Client: The target is a DUF995 domain-containing protein from Gammaproteobacteria: MFQEGQMNSTSRLYRDLFTTICTFLVITCTPLNALAKDLTGDEVAALISGNTVEAIHVSRGYKITTYYAPDGSYIQLSKGKRQQGKWHIDDNGCLCKQRGGKGGECRLIVEDGAIWKAYKIPRNMMKQRKHKRDFIKITQGNPNKL

The starting antibody Fv, numbered sequentially along each chain, is: VH: QVQLKQSDAELVKPGASVKISCKASGYNFTESILHWVKQKPEQGLDWIGYILALNDNTKYNEKFKDKVTLTADKSSSTASMHLNSLTSEDSAVYFCKRWEGDIEYWGQGTTLTVSS VL: DILMTQSHKFMSTSVGDRVSITCKASQDIENELAWYQQKPGRSPKVLIYSASTRATGVPDRFTGSGSGTDFTLTISNVQSEDLTDYFCQQEYDALNTFGVGTKLELK

Consultant: Every structure and binding effect here is inferred by computation, not observed.

Client: Do arginine in place of heavy-chain Leu52 and aspartate in place of light-chain Tyr92 improve affinity?

Consultant: No, predicted affinity is far poorer, and no reliable pose emerges. In the starting design, our reference, Leu52 grazes the target's Asp134 and Ile136, while Tyr92 packs against its Lys120 and Lys130. Losing that ring may cost packing, though either substitution could be responsible.

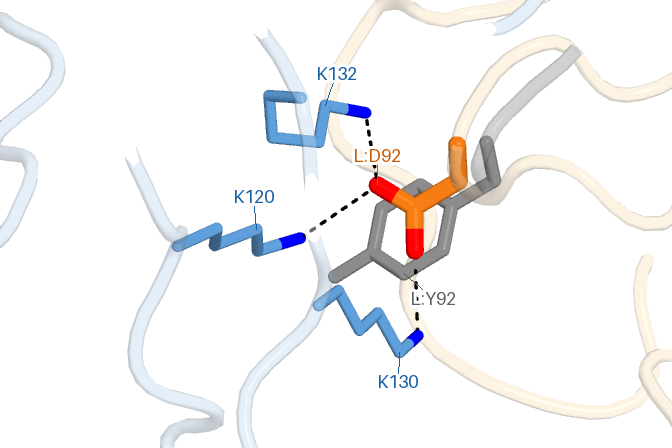
Aspartate in place of light-chain Tyr92 near target Lys120, Lys130 and Lys132, with the old side chain gray, the new orange and the target blue. The close-ups each come from a single predicted structure, whose polar contacts are dashed; only those that persist from model to model count as bonds in the text.

Client: Suppose we had leucine in place of heavy-chain Gly101 and proline in place of light-chain Ala34. Would binding weaken?

Consultant: Yes, in the prediction. Leu101 gains packing on the target's Lys79, but light-chain Tyr49 loses it. Pro34 gives up alanine's slight contact with the target's Arg60, and light-chain Tyr36 loses its hydrogen bond there.

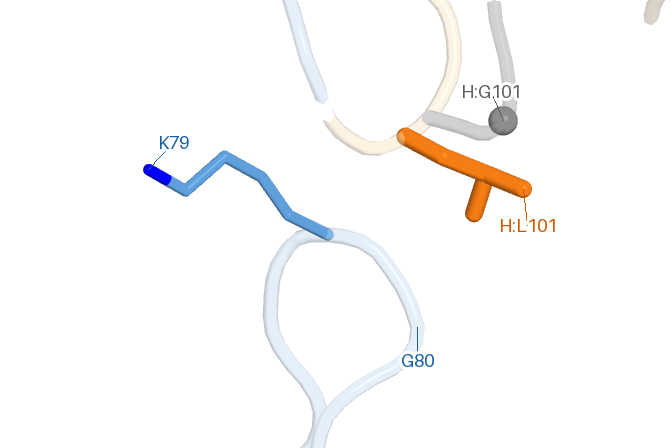
Leucine in place of heavy-chain Gly101, near target Lys79 and Gly80.

Client: With asparagine in place of heavy-chain Leu52 and valine in place of heavy-chain Leu54, does it bind less well?

Consultant: Yes, less well, as modelled. Leu54 packs on the target's Ile136, which the shorter valine no longer reaches and Asn52 only brushes. Heavy-chain Glu31 also leaves Ile136, so less hydrophobic contact is a plausible cause.

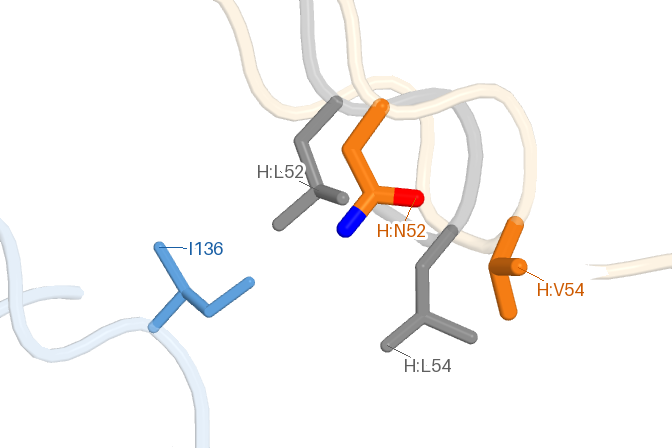
Asparagine and valine in place of heavy-chain Leu52 and Leu54 near target Ile136, with the old binder overlaid on the new pose.

Client: How do you rate aspartate in place of heavy-chain Thr58, threonine in place of heavy-chain Lys59 and aspartate in place of light-chain Glu91?

Consultant: Positive for predicted affinity, so this becomes the reference. Asp91, in the third light-chain loop, keeps glutamate's contacts with the target's Ser59 and Arg60 and adds a salt bridge to Arg60. The shorter acid may place its charge better, though the substitutions share the credit. Position 58 stays out of contact, Thr59 grazes the target's Lys117 and His131, and heavy-chain Tyr50 gains a hydrogen bond to its Asp134.

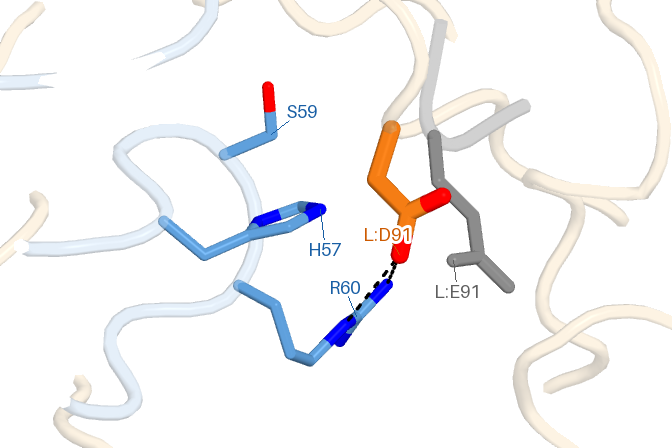
Aspartate in place of light-chain Glu91, near target His57, Ser59 and Arg60.

Client: Is asparagine in place of heavy-chain Leu52, with leucine in place of light-chain Asp91, harmful or helpful?

Consultant: Very harmful, by prediction, leaving no dependable pose. Leu52 packs on the target's Ile136 in this reference, and leucine at 91 cannot form the salt bridge to its Arg60. Both losses could matter.

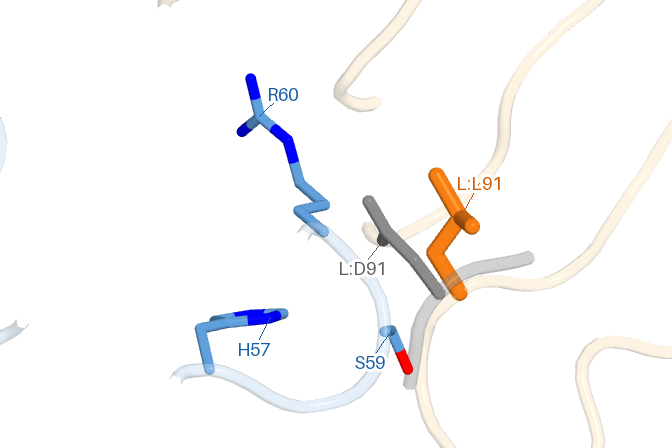
Leucine in place of light-chain Asp91, near target His57, Ser59 and Arg60.

Client: Do leucine in place of heavy-chain Ile33 and threonine in place of heavy-chain Glu104 give better affinity?

Consultant: No, computed affinity is much poorer, and the pose shifts. Ile33 covers the target's Ile56, Val58 and Gly61, whereas leucine keeps only Gly61. Thr104 loses the salt bridge to the target's Arg60. Heavy-chain Asp102 forms one instead, apparently without making up the loss.

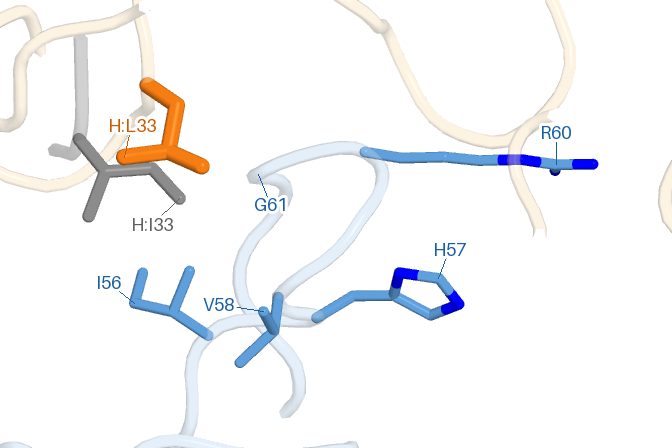
Leucine in place of heavy-chain Ile33, near target Ile56, Val58, Arg60 and Gly61.

Client: Suppose leucine in place of heavy-chain Ile33 came with proline in place of light-chain Leu95 and valine in place of light-chain Asn96. A poorer binder?

Consultant: Yes, far poorer in the model, with no trustworthy pose. Leu95 has no steady contact and Asn96 only skims the target's Ser59, but proline could distort their loop. Ile33's branching may also matter, though it is never changed alone.

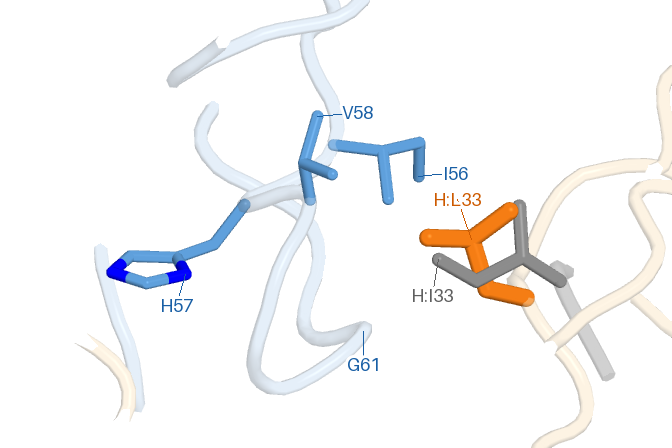
Leucine in place of heavy-chain Ile33, near target Ile56, His57, Val58 and Gly61.

Client: Does the design with aspartate in place of light-chain Glu30 and histidine in place of light-chain Ala55 bind less well?

Consultant: No, it is predicted to bind better, and both substitutions join the reference. Glu30 bridges to the target's Lys120 but sits near its like-charged Glu105, and aspartate withdraws from both. Position 55 makes no steady contact either way. Reduced repulsion might help, but the contacts don't settle it.

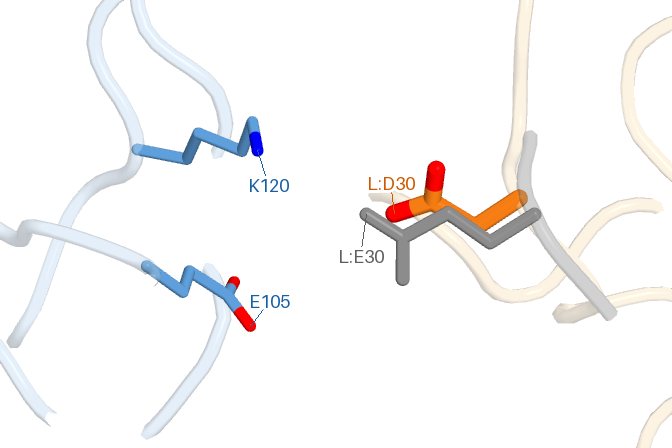
Aspartate in place of light-chain Glu30, near target Glu105 and Lys120.

Client: How would you rate leucine in place of heavy-chain Tyr50, aspartate in place of heavy-chain Asn57 and leucine in place of light-chain Ala34?

Consultant: Strongly negative, the prediction says, with no credible pose. Tyr50 packs on the target's Val58 and His131 and hydrogen-bonds to its Asp134, a bond leucine's side chain cannot make. Asn57 rests on the target's Ile115, where charge may be unwelcome, and Leu34 might crowd its Arg60.

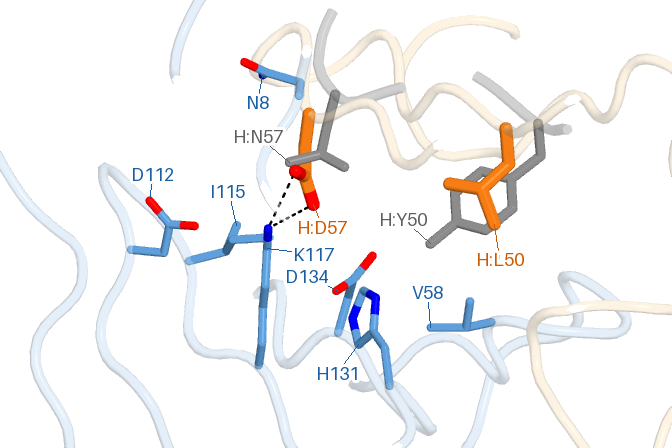
Leucine and aspartate in place of heavy-chain Tyr50 and Asn57, near target Val58, Ile115, His131 and Asp134.

Client: Would arginine in place of heavy-chain Tyr50 and isoleucine in place of heavy-chain Leu54 harm or help?

Consultant: They greatly harm predicted binding. Arg50 forms a salt bridge with the target's Asp134 but loses the packing on its Val58 and His131, while position 54 only brushes its Ile136 before and after. Charge pairing seems a poor trade for the ring.

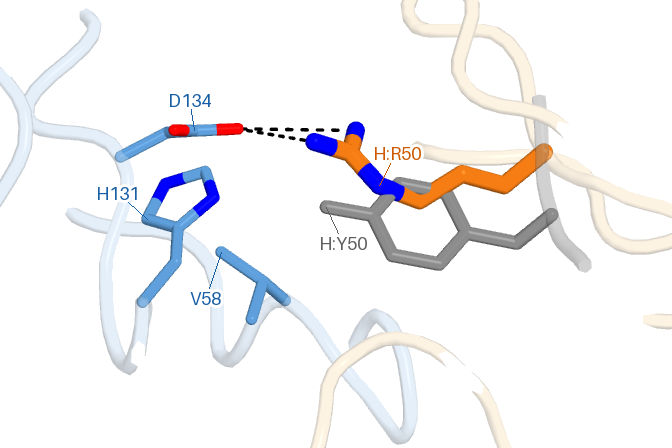
Arginine in place of heavy-chain Tyr50, near target Val58, His131 and Asp134.

Client: In the light chain, do valine in place of Tyr49, glycine in place of Asp91 and tyrosine in place of Ala94 raise affinity?

Consultant: No, modelled affinity falls. Val49 scarcely reaches the target's Lys79, where tyrosine packs. Gly91 keeps a backbone bond to the target's Ser59 but loses the Arg60 salt bridge. Tyr94 loses alanine's backbone bonds to the target's Ser59 and His131, perhaps because it is too bulky.

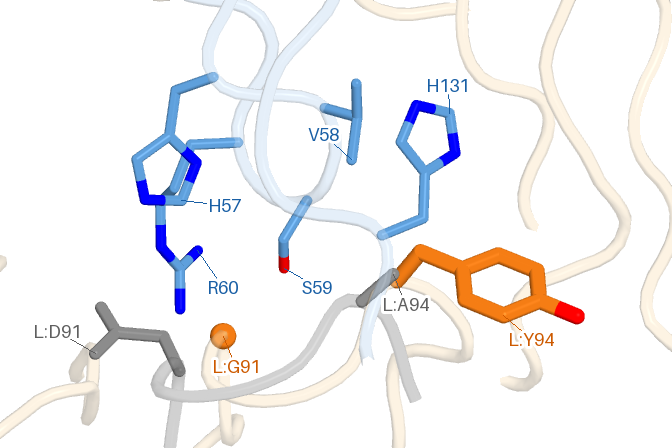
Glycine and tyrosine in place of light-chain Asp91 and Ala94, near target Ser59, Arg60 and His131.

Client: Suppose the light chain had leucine in place of Ala34 and tryptophan in place of Tyr92. Would it be a poorer binder?

Consultant: Yes, much poorer, as computed. Trp92 preserves tyrosine's contacts with the target's Lys120, Lys130 and Lys132. However, Leu34 loses alanine's slight contact with its Arg60, and heavy-chain Trp99 leaves its Gly61 and Tyr62, suggesting a disturbed fit around that loop.

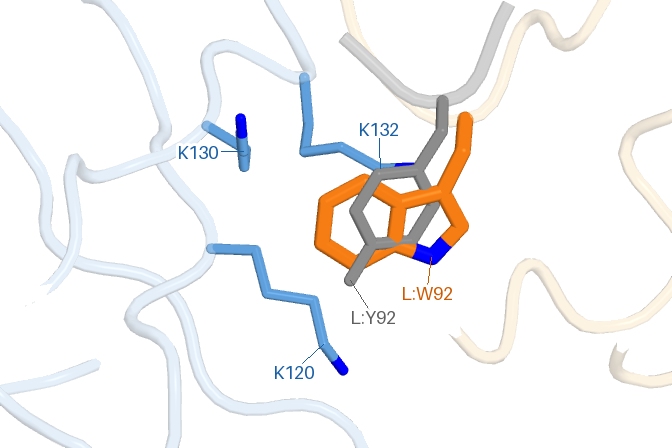
Tryptophan in place of light-chain Tyr92, near target Lys120, Lys130 and Lys132.

Client: Does it bind less well with serine in place of light-chain Asp93 and aspartate in place of light-chain Asn96?

Consultant: Yes, far less well, in the prediction. Ser93 loses aspartate's packing on the target's Lys130 and its hydrogen bond to the His131 backbone. Asp96, like asparagine, just skims the target's Ser59, possibly adding a charge with no partner.

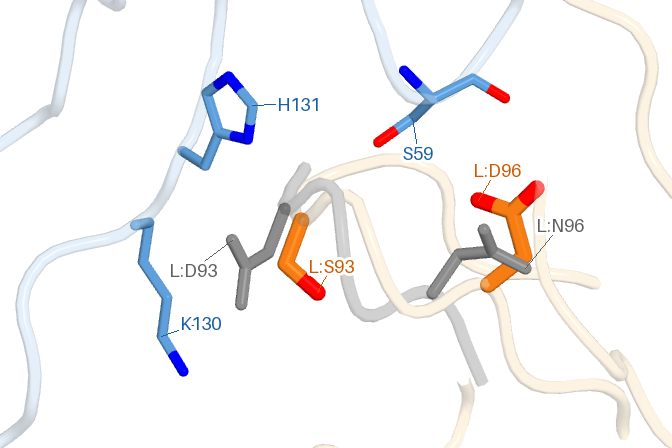
Serine and aspartate in place of light-chain Asp93 and Asn96, near target Ser59, Lys130 and His131.

Client: What is your rating for alanine in place of light-chain Tyr49 and serine in place of light-chain Ala94?

Consultant: Very negative for expected affinity, and the pose becomes uncertain. Alanine removes the framework ring lying against the target's Lys79. Serine adds a hydroxyl where Ala94 packs on its His131. Either could spoil the fit.

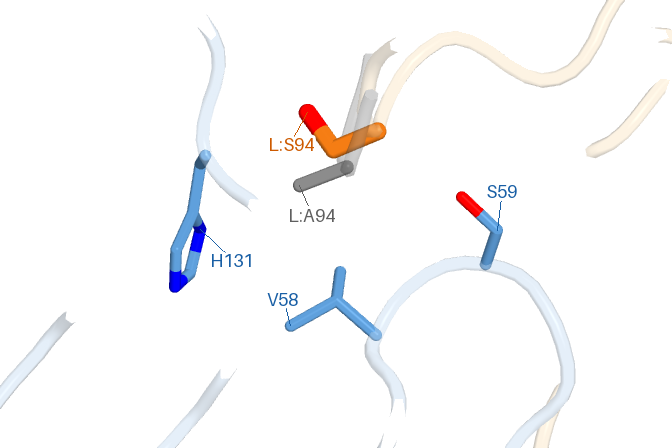
Serine in place of light-chain Ala94, near target Val58, Ser59 and His131.

Client: Is phenylalanine in place of heavy-chain Leu54, with tryptophan in place of light-chain Tyr92, harmful or helpful?

Consultant: Severely harmful, as modelled. Phe54 still only grazes the target's Ile136, and Trp92 again keeps tyrosine's contacts. But light-chain Asp93 and Ala94 lose their bonds to the target's His131 backbone, so the larger ring may displace its neighbors.

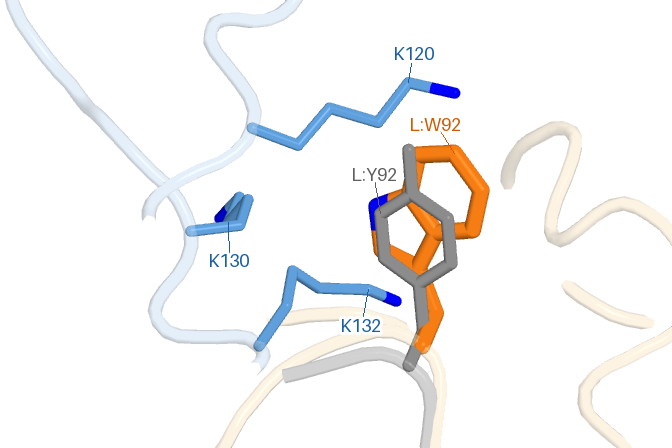
Tryptophan in place of light-chain Tyr92, beside target Lys120, Lys130 and Lys132.

Client: Do glycine in place of heavy-chain Ser32 and glutamine in place of light-chain Asn96 give better affinity than the reference?

Consultant: Yes, predicted affinity improves, and both are kept. The longer glutamine hydrogen-bonds to the backbone of the target's Ser59, which asparagine only skims, and Gly32 newly brushes its Ile56. Heavy-chain His35 and light-chain Asp91 also gain hydrogen bonds to Ser59, plausibly outweighing heavy-chain Glu31's lost salt bridge to the target's Lys63.

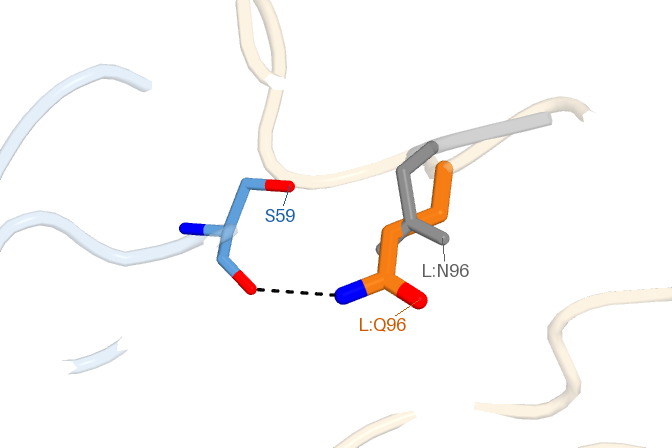
Glutamine in place of light-chain Asn96, near target Ser59.

Client: Which design is best overall?

Consultant: That last one, predicted to bind far better than the start. It carries heavy-chain Gly32, Asp58 and Thr59 and light-chain Asp30, His55, Asp91 and Gln96: VH: QVQLKQSDAELVKPGASVKISCKASGYNFTEGILHWVKQKPEQGLDWIGYILALNDNDTYNEKFKDKVTLTADKSSSTASMHLNSLTSEDSAVYFCKRWEGDIEYWGQGTTLTVSS VL: DILMTQSHKFMSTSVGDRVSITCKASQDIDNELAWYQQKPGRSPKVLIYSASTRHTGVPDRFTGSGSGTDFTLTISNVQSEDLTDYFCQQDYDALQTFGVGTKLELK

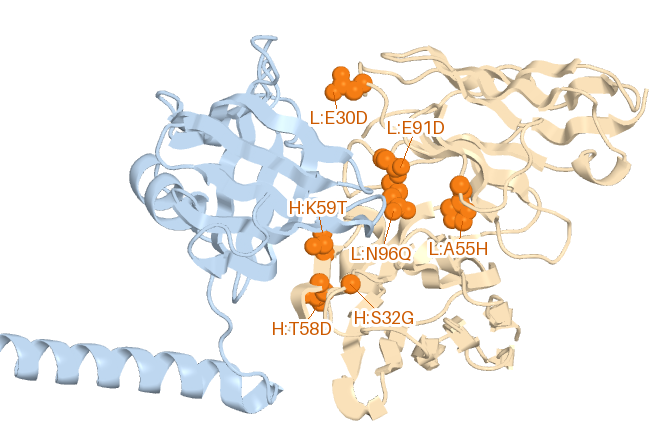
The final complex, with the target pale blue, the binder pale orange and side chains differing from the start as orange spheres.

Client: What does this target want from a binder?

Consultant: The predictions favor enclosing its Ser59 and Arg60 with acids, light-chain Asp91 and heavy-chain Glu104, and hydrogen-bonding side chains, heavy-chain His35 and light-chain Tyr36, Gln89 and Gln96. Around these they favor hydrophobic packing: heavy-chain Ile33 on the target's Ile56 and Val58, heavy-chain Trp99 on its Tyr62, heavy-chain Tyr50 on its His131 and light-chain Tyr49 on its Lys79. Light-chain Tyr92, Asp93 and a small Ala94 hold the target's Lys130 to Lys132, partly through backbone bonds.

They disfavor removing those tyrosines or acids, making heavy-chain Leu52 polar, and enlarging light-chain positions 34, 92 or 94. Since substitutions always come in groups, each single-position preference remains an inference.